# Reshaping a nanobody against a Halomarina DUF7344 protein

The target, a DUF7344 domain-containing protein from Halomarina: MGTDEVLATNSREATIDETLRVLADHERRYVCYYLHREGSMDVDTLARWVAATKAGSHPSADDLTATGVALRHVHLPTLADTGIVEYDREEGVARLAEDAPFVRELLAVTGVELE

The starting binder, a nanobody: QVQLVESGGGLVQAGGSLRLSCAASGRTSRISIMGWFRQAPGKEREIVGAIRLSDGSTYYADSVRGRVTISRDYAQNTVYLQMNSLKPEDTAVYYCAALNAEGFFGVTRPYFYDYWGQGTQVTVSS

The predicted pose of the binder on its target:
């Protein structure tokens, strides 16, 4: 087994570990799930869907505001920095990154229960 | 930033027909789906149908399938709900809603919609 194969294996394990850490947050999982199902989404609409999912009903104005702030300033930047999503802050649009196939497998396991 | 105004509600005899209109104004460029919902007294708001504006694809709830048709006037940002063979159980306030998402997923869930009209009353007498 060559040095390149060992380094590639370690890099894969590190990527898996980081992705699992990032997706341990349920709001970030909801973000990825909806982006997977819808493709590109307006961030305001995405925030509404995440807030509604957390509430199980119509979200309050305060919950919607808090979710929107969390998405724009914490979740989407974190997902973008780790290569899971592409986030255009100026246009307010997000999508799953094309080369994040491991994320899609994880979403299939965790996101099945969303109605 | 988007305003939706329903019109065309009223009193109609069972077996009759009625056409509702929903005019959208404001920043309408992001609207991808227009939905029609209804709410009878004491009941939850429920989907009647929806139309995706990009390609005209429609969705209809089973409870109204075959009796309603949704169409659009793209130039005027207006969608219509044609209702035929009306029954007393169709009595409700009918709402227009707009969704800034393209996918079929979520069209049935009222709290996913970004904008709502104030509603128009439809009353079907027996």
């Amino acid at each position: 087994m060559g040095t390149d194969e060992v380094l590639a294996t370690n890099s894969r394990e590190a990527t898996i570990d980081e992705t699992l850490r990032v997706l341990a947050d349920h709001e970030r999982r909801y973000v990825c799930y909806y982006l997977h199902r819808e493709g590109s989404m307006d961030v305001d609409t995405l925030a509404r869907w995440v807030a509604a999912t957390k509430a199980g009903s119509h979200p309050s104005a305060d919950d919607l505001t808090a979710t929107g702030v969390a998405l724009r300033h914490v979740h989407l930047p974190t997902l973008a920095d780790t290569g899971i999503v592409e986030y255009d802050r100026e246009e307010g649009v997000a999508r799953l990154a094309e080369d994040a196939p491991f994320v899609r497998e994880l979403l299939a396991v965790t996101g099945v229960e969303l109605e | 930033q988007v305003q939706l105004v329903e019109s065309g509600g009223g009193l109609v005899q069972a077996g009759g027909s009625l056409r509702l209109s929903c005019a959208a104004s404001g920043r309408t460029s992001r609207i991808s789906i227009m939905g029609w919902f209804r709410q009878a007294p004491g009941k939850e708001r429920e989907i009647v149908g929806a139309i995706r504006l990009s390609d005209g694809s429609t969705y209809y709830a089973d409870s109204v399938r075959g009796r309603v048709t949704i169409s659009r006037d793209y130039a005027q940002n207006t969608v219509y709900l044609q209702m035929n063979s009306l029954k007393p159980e169709d009595t409700a306030v009918y709402y227009c809603a707009a969704l800034n998402a393209e996918g079929f997923f979520g069209v049935t869930r009222p709290y996913f919609y970004d904008y709502w009209g104030q509603g128009t009353q439809v009353t079907v007498s027996s």

The site on the target is mostly helical, taking in Y33, Y34, R37 and E38 along with D44, T45, R48, W49, A52 and T53. Strand residues S40 and D42 and loop residues S57 and H58 complete it. The binder meets it mainly through CDR3, with R30 reaching in from CDR1. Positions are numbered sequentially along each chain, without an antibody numbering scheme.

All structures and binding effects here are computed, and none is measured. Each variant is made from the best design so far, the incumbent, and compared with it.

## The aromatic patch at target Y34 and W49

The first variant changes R to K at position 30 and F to V at position 112. The pair is predicted to weaken affinity greatly. In the starting binder, R30 forms a salt bridge with target D42, while F112 rests against target Y34, W49 and A52 and hydrogen-bonds to W49 through its backbone. The variant cannot be placed reliably on the target, so its contacts are unknown. Lysine keeps the positive charge, whereas valine gives up a large ring, making position 112 the likelier cause.

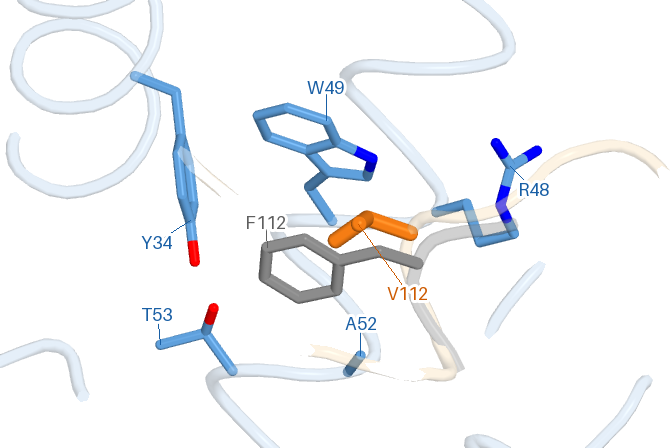
F to V at binder position 112 beside target Y34, W49 and A52, with the old side chain gray, the new one orange and target residues blue. Here and below, any dashes link polar atoms that lie close in one sampled model; the discussion ignores those that don't recur across predictions.

Next come R to L at position 109 and F to I at position 112. The computed verdict on binding is much worse, and the starting design stays. Binder R109 lies against target E115 and hydrogen-bonds to its backbone, a bond leucine's side chain cannot make. Isoleucine is hydrophobic but lacks the flat face of F112. No dependable model of the complex emerges, and either change could be responsible.

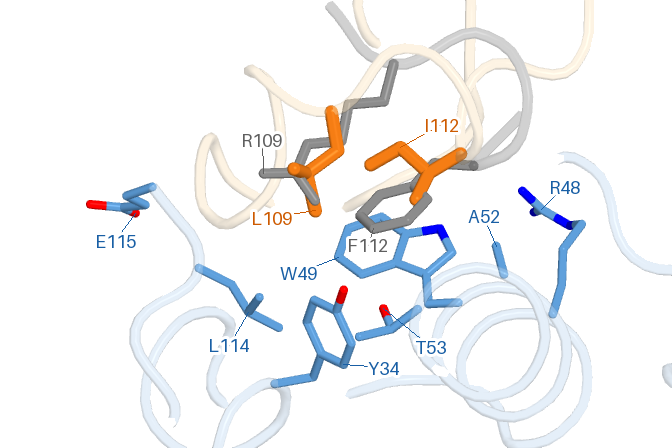
F to I at position 112 and R to L at position 109, with target Y34, W49, A52 and E115.

## Around target E38 and the S57–H58 loop

The variant with E to R at position 102 and D to G at position 114 is expected to bind more strongly than the incumbent. Binder E102 only grazes target E38, an acid beside an acid, whereas R102 packs against it and makes a backbone hydrogen bond to it, as binder G103 loses its own. G114 gives up the aspartate's hydrogen bond and packing with target T45 and its salt bridge with target R48, but binder N100 gains hydrogen bonds to target D42 and T45. Relief of charge repulsion and a resettled loop are both plausible explanations. The substitutions are carried forward together.

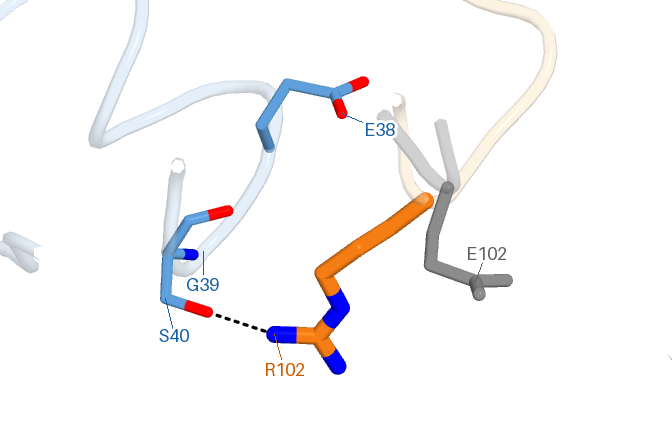
E to R at position 102, with target E38, G39 and S40.

Changing Y to E at position 111 improves predicted affinity. Binder Y111 lies against target S57 and H58; E111 keeps that packing and also reaches target A52. Elsewhere, binder N100 settles against target D42, and binder L99 loses its packing with target W49. A flexible, polar side chain may fit this loop better than a rigid ring. E111 joins the incumbent.

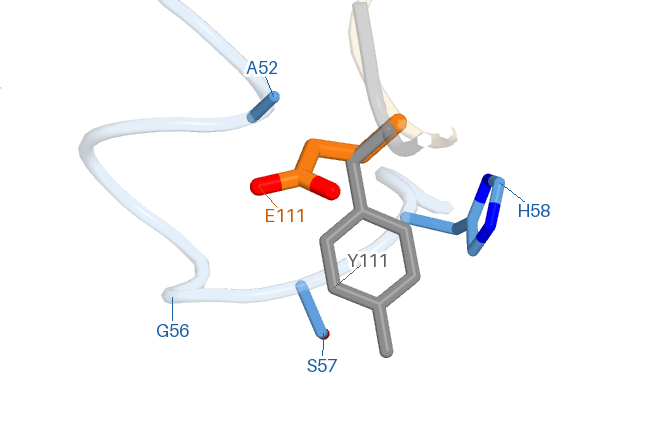
Y to E at position 111, with target A52, S57 and H58.

For R to D at position 102 with R to P at position 109, the modelled verdict is far weaker binding. The incumbent's R102 packs and hydrogen-bonds with target E38, while its R109 now only brushes target E115. The variant has no trustworthy placement. Aspartate would return a negative charge to the vicinity of E38, and proline could distort CDR3, but these effects cannot be separated. Neither is kept.

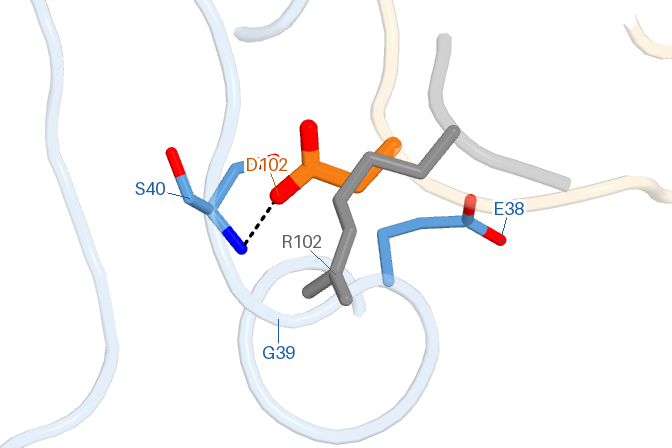
R to D at position 102, with target E38, G39 and S40.

A variant with G to H at position 103 and Y to W at position 113 is predicted to bind better than the incumbent. Binder G103 hardly meets target E38, but H103 packs against it and hydrogen-bonds to it through both backbone and side chain. Position 113 stays at the fringe of target R48 with either ring, and binder L99 regains its packing with target W49. The contacts point to histidine, a good hydrogen-bond partner for a carboxylate, although it is not tested alone. Both substitutions enter the incumbent.

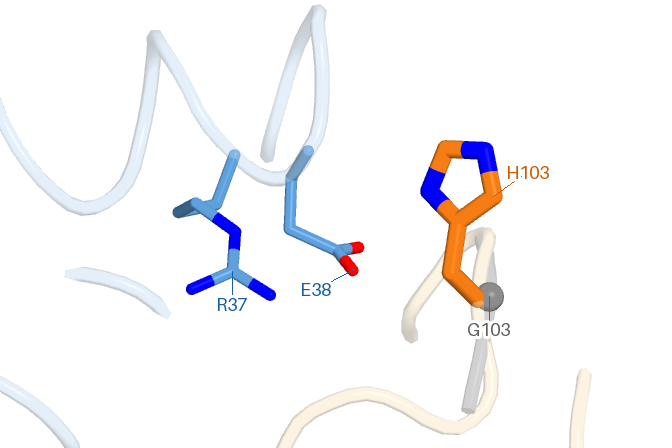
G to H at position 103, with target R37 and E38.

## The side chains surrounding target W49

Substituting F to L at position 112 weakens predicted affinity. L112 keeps the backbone hydrogen bond and packing with target W49 but no longer reaches target Y34 or A52. Binder N100 also loses its packing with target D42 and its backbone bond to target T45. This single change suggests that hydrophobicity is not enough, and that the breadth of the ring matters. F112 stays.

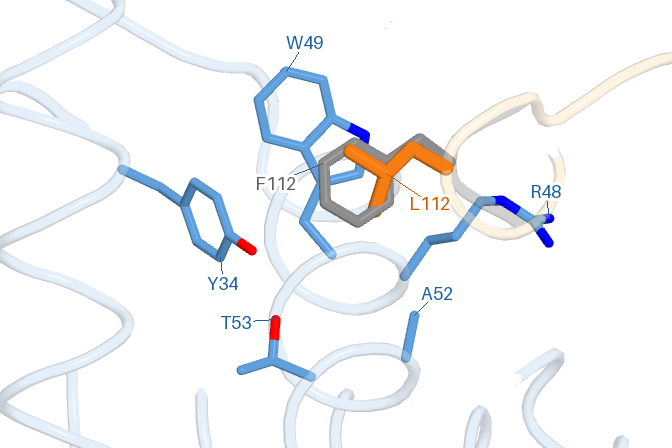
F to L at position 112, with target Y34, W49 and A52.

With F to Q at position 105 and G to Q at position 114, computed binding worsens sharply. Binder F105 sits against target Y34, R37 and W49, whereas Q105 leaves the aromatic residues and lies against target R37 and E115. Binder Q114 gains a hydrogen bond to target T45, and binder H103 another to the backbone of target R37. However, binder L99 comes away from W49, and N100 again loses its D42 packing and T45 bond. The new polar contacts apparently cannot repay these losses, and the pair is dropped.

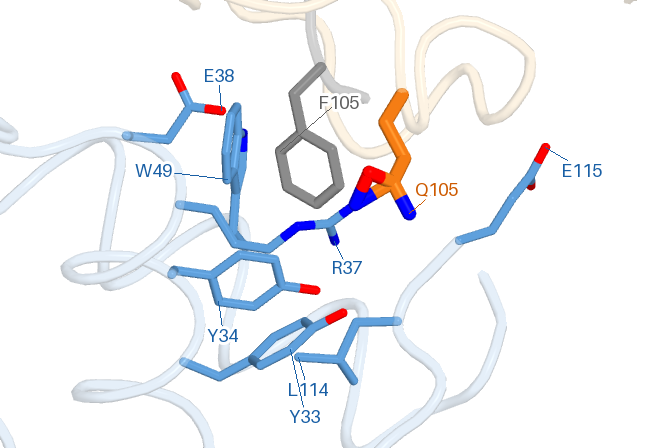
F to Q at position 105, with target Y34, R37, W49 and E115.

The variant with L to D at position 99 is expected to bind far more weakly than the incumbent. Binder L99 leans on target W49, and with aspartate there the complex cannot be modelled with confidence. The likely reason is the cost of stripping water from a charged group beside a largely nonpolar ring. L99 is retained.

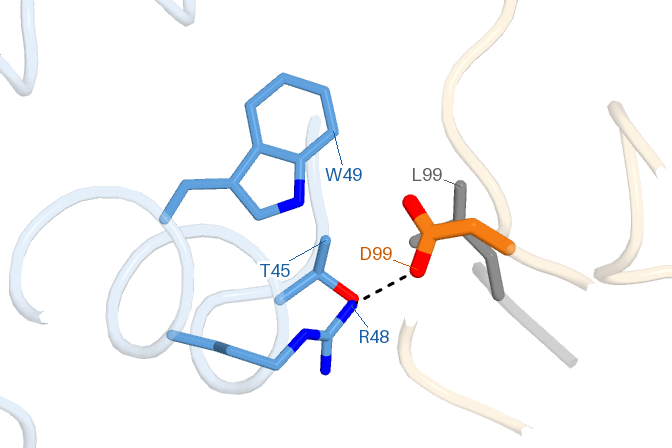
L to D at position 99, with target T45, R48 and W49.

## The polar patch at target D42, D44 and T45

Combining N to L at position 100 with G to S at position 114 greatly lowers predicted affinity. Binder N100 packs and hydrogen-bonds with target D42, and its backbone bonds to target T45; L100 only skims them. S114 makes little contact with target T45 or R48. The binder also loses L99's packing with target W49, along with R102's packing and H103's backbone bond at target E38. Such scattered losses suggest a shift of the loop, which either substitution could cause. Neither is adopted.

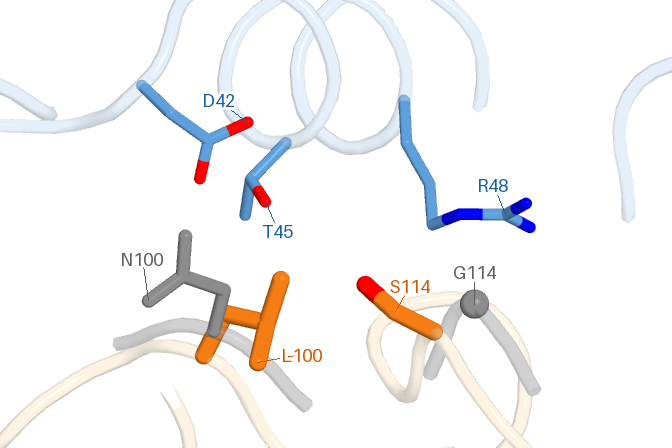
N to L at position 100 and G to S at position 114, with target D42, T45 and R48.

For R to K at position 30 alone, the computed verdict is roughly steady binding. The incumbent's R30 now forms its salt bridge with target D44. K30 pairs with target D42 instead, and binder N100 loses its hydrogen bond to that residue. Either positive side chain seems to suit these acids, which supports blaming valine in the first variant, although the surrounding sequence has since changed. The incumbent keeps R30.

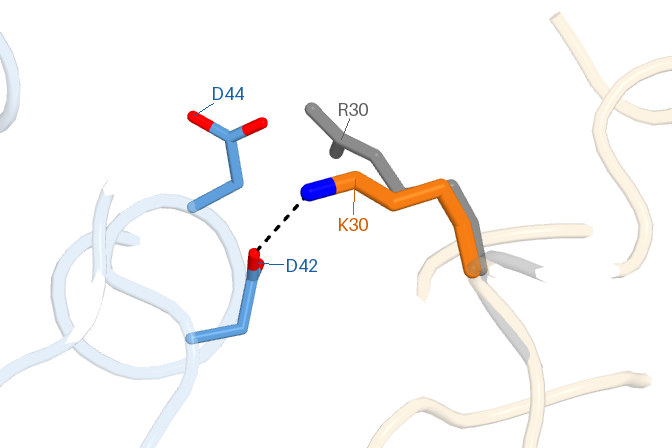
R to K at position 30, with target D42 and D44.

## Along the binder's CDR3

The variant with F to L at position 105 and E to I at position 111 is predicted to bind much more weakly than the incumbent. It removes the ring that meets target Y34, R37 and W49, and puts a branched, nonpolar side chain where glutamate meets target A52, S57 and H58. With no reliable bound arrangement, contacts cannot tell us which matters more. Both changes are discarded.

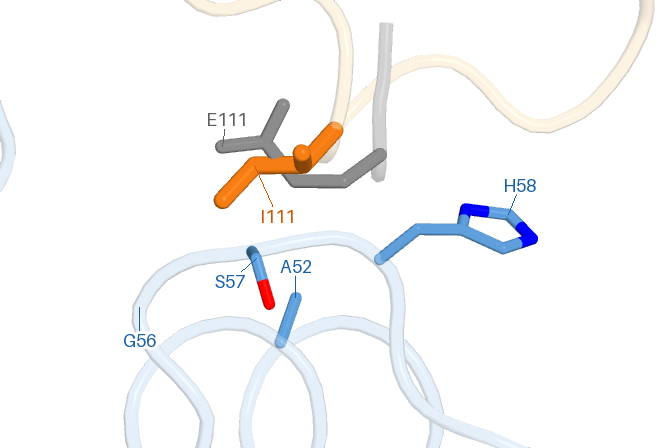
E to I at position 111, with target A52, S57 and H58.

Pairing N to L at position 100 with H to S at position 103 weakens modelled affinity. L100 rests against target D42 but lacks the hydrogen bonds to D42 and T45. S103 does the reverse at target E38, keeping the hydrogen bonds and losing the packing. Binder R102 and F112 also lose packing with target E38 and Y34, respectively, while binder R30 gains a salt bridge with target E91. These acidic spots may reward close fit and hydrogen bonding together. The incumbent stands.

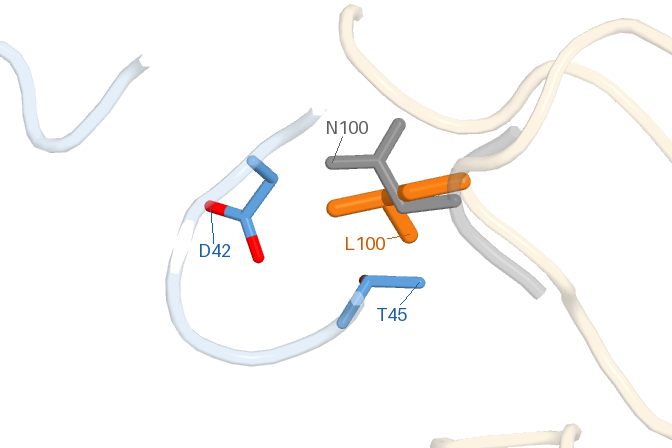
N to L at position 100, with target D42 and T45.

For N to S at position 100 with F to Y at position 112, the predicted verdict is much poorer binding. The shorter S100 scarcely reaches target D42 and T45. Y112 preserves the contacts with target W49 and A52 but trades packing against target Y34 for a hydrogen bond, and binder H103 loses its backbone bond to target E38. Both substitutions look conservative, yet at least one appears costly, and neither is kept.

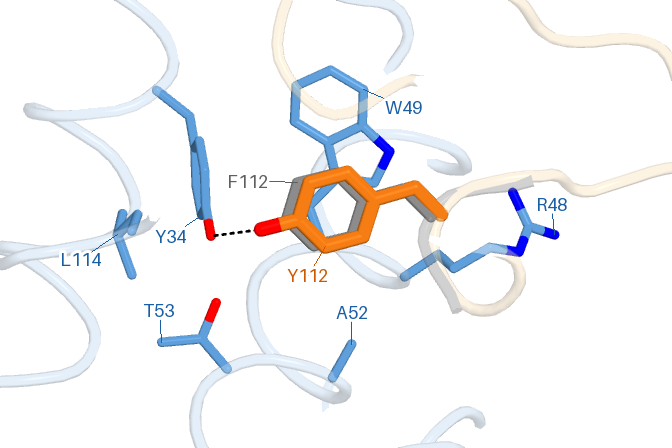
F to Y at position 112, with target Y34, W49 and A52.

The variant with E to R at position 111 and F to Q at position 112 is expected to bind far less well than the incumbent. It reverses the charge facing target A52, S57 and H58, and puts a polar amide in place of the ring against target Y34 and W49. Its placement is too uncertain to read contacts from. Losing F112 fits the earlier results, but arginine's share is unknown. The incumbent is unchanged.

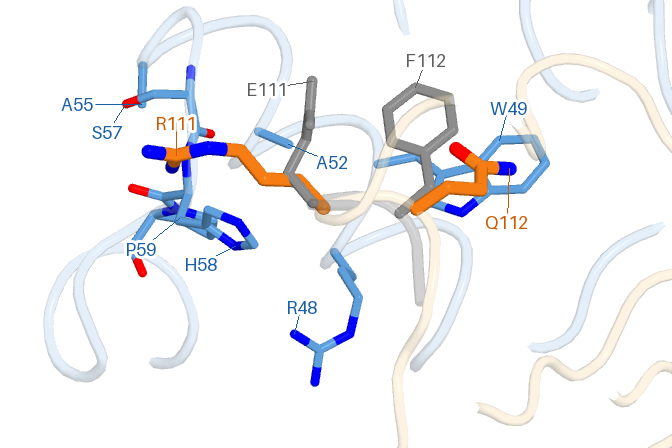
F to Q at position 112 and E to R at position 111, laid onto the incumbent's pose, with target W49, A52, S57 and H58.

## The whole interface

The best design overall: QVQLVESGGGLVQAGGSLRLSCAASGRTSRISIMGWFRQAPGKEREIVGAIRLSDGSTYYADSVRGRVTISRDYAQNTVYLQMNSLKPEDTAVYYCAALNARHFFGVTRPEFWGYWGQGTQVTVSS

It carries E to R at position 102, G to H at position 103, Y to E at position 111, Y to W at position 113 and D to G at position 114. Its predicted binding is far better than that of the starting design, and its interface is modelled with confidence.

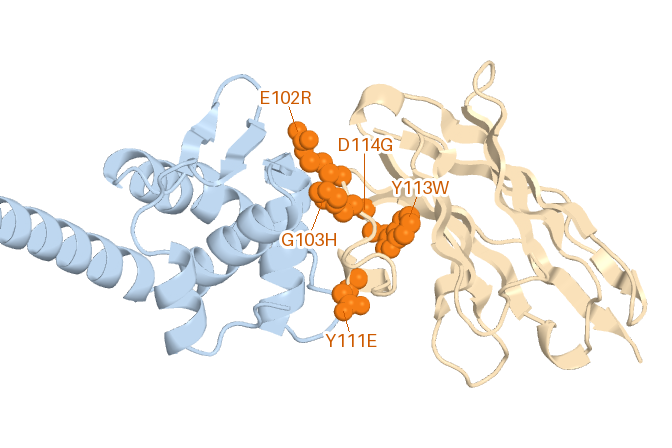
The whole final complex, with the target pale blue, the binder pale orange and side chains that differ from the start as orange spheres.

The predictions favor a nonpolar cluster around target W49, made of binder L99, A101, F105 and F112, with the phenylalanines also reaching target Y34. Single substitutions support leucine at 99 and phenylalanine at 112. The case for F105 rests on paired changes, and A101 is never varied.

Around that cluster, they favor polar side chains that fit closely. Binder N100 engages target D42 and T45, while R102 and H103 engage target E38, with R102 also hydrogen-bonding to target S40 in the final model. Glutamate at binder position 111 suits target A52, S57 and H58, and either arginine or lysine at position 30 can pair with an acid in the target's D42–D44 patch. Binder W113 and G114 hardly contact the target, and their own value is unresolved.

The predictions argue against an acid at binder position 99 and against giving up the ring at 112. Less directly, they also disfavor an acid at 102, removing the ring at 105, and replacing N100 with a side chain that loses its hydrogen bond to target D42.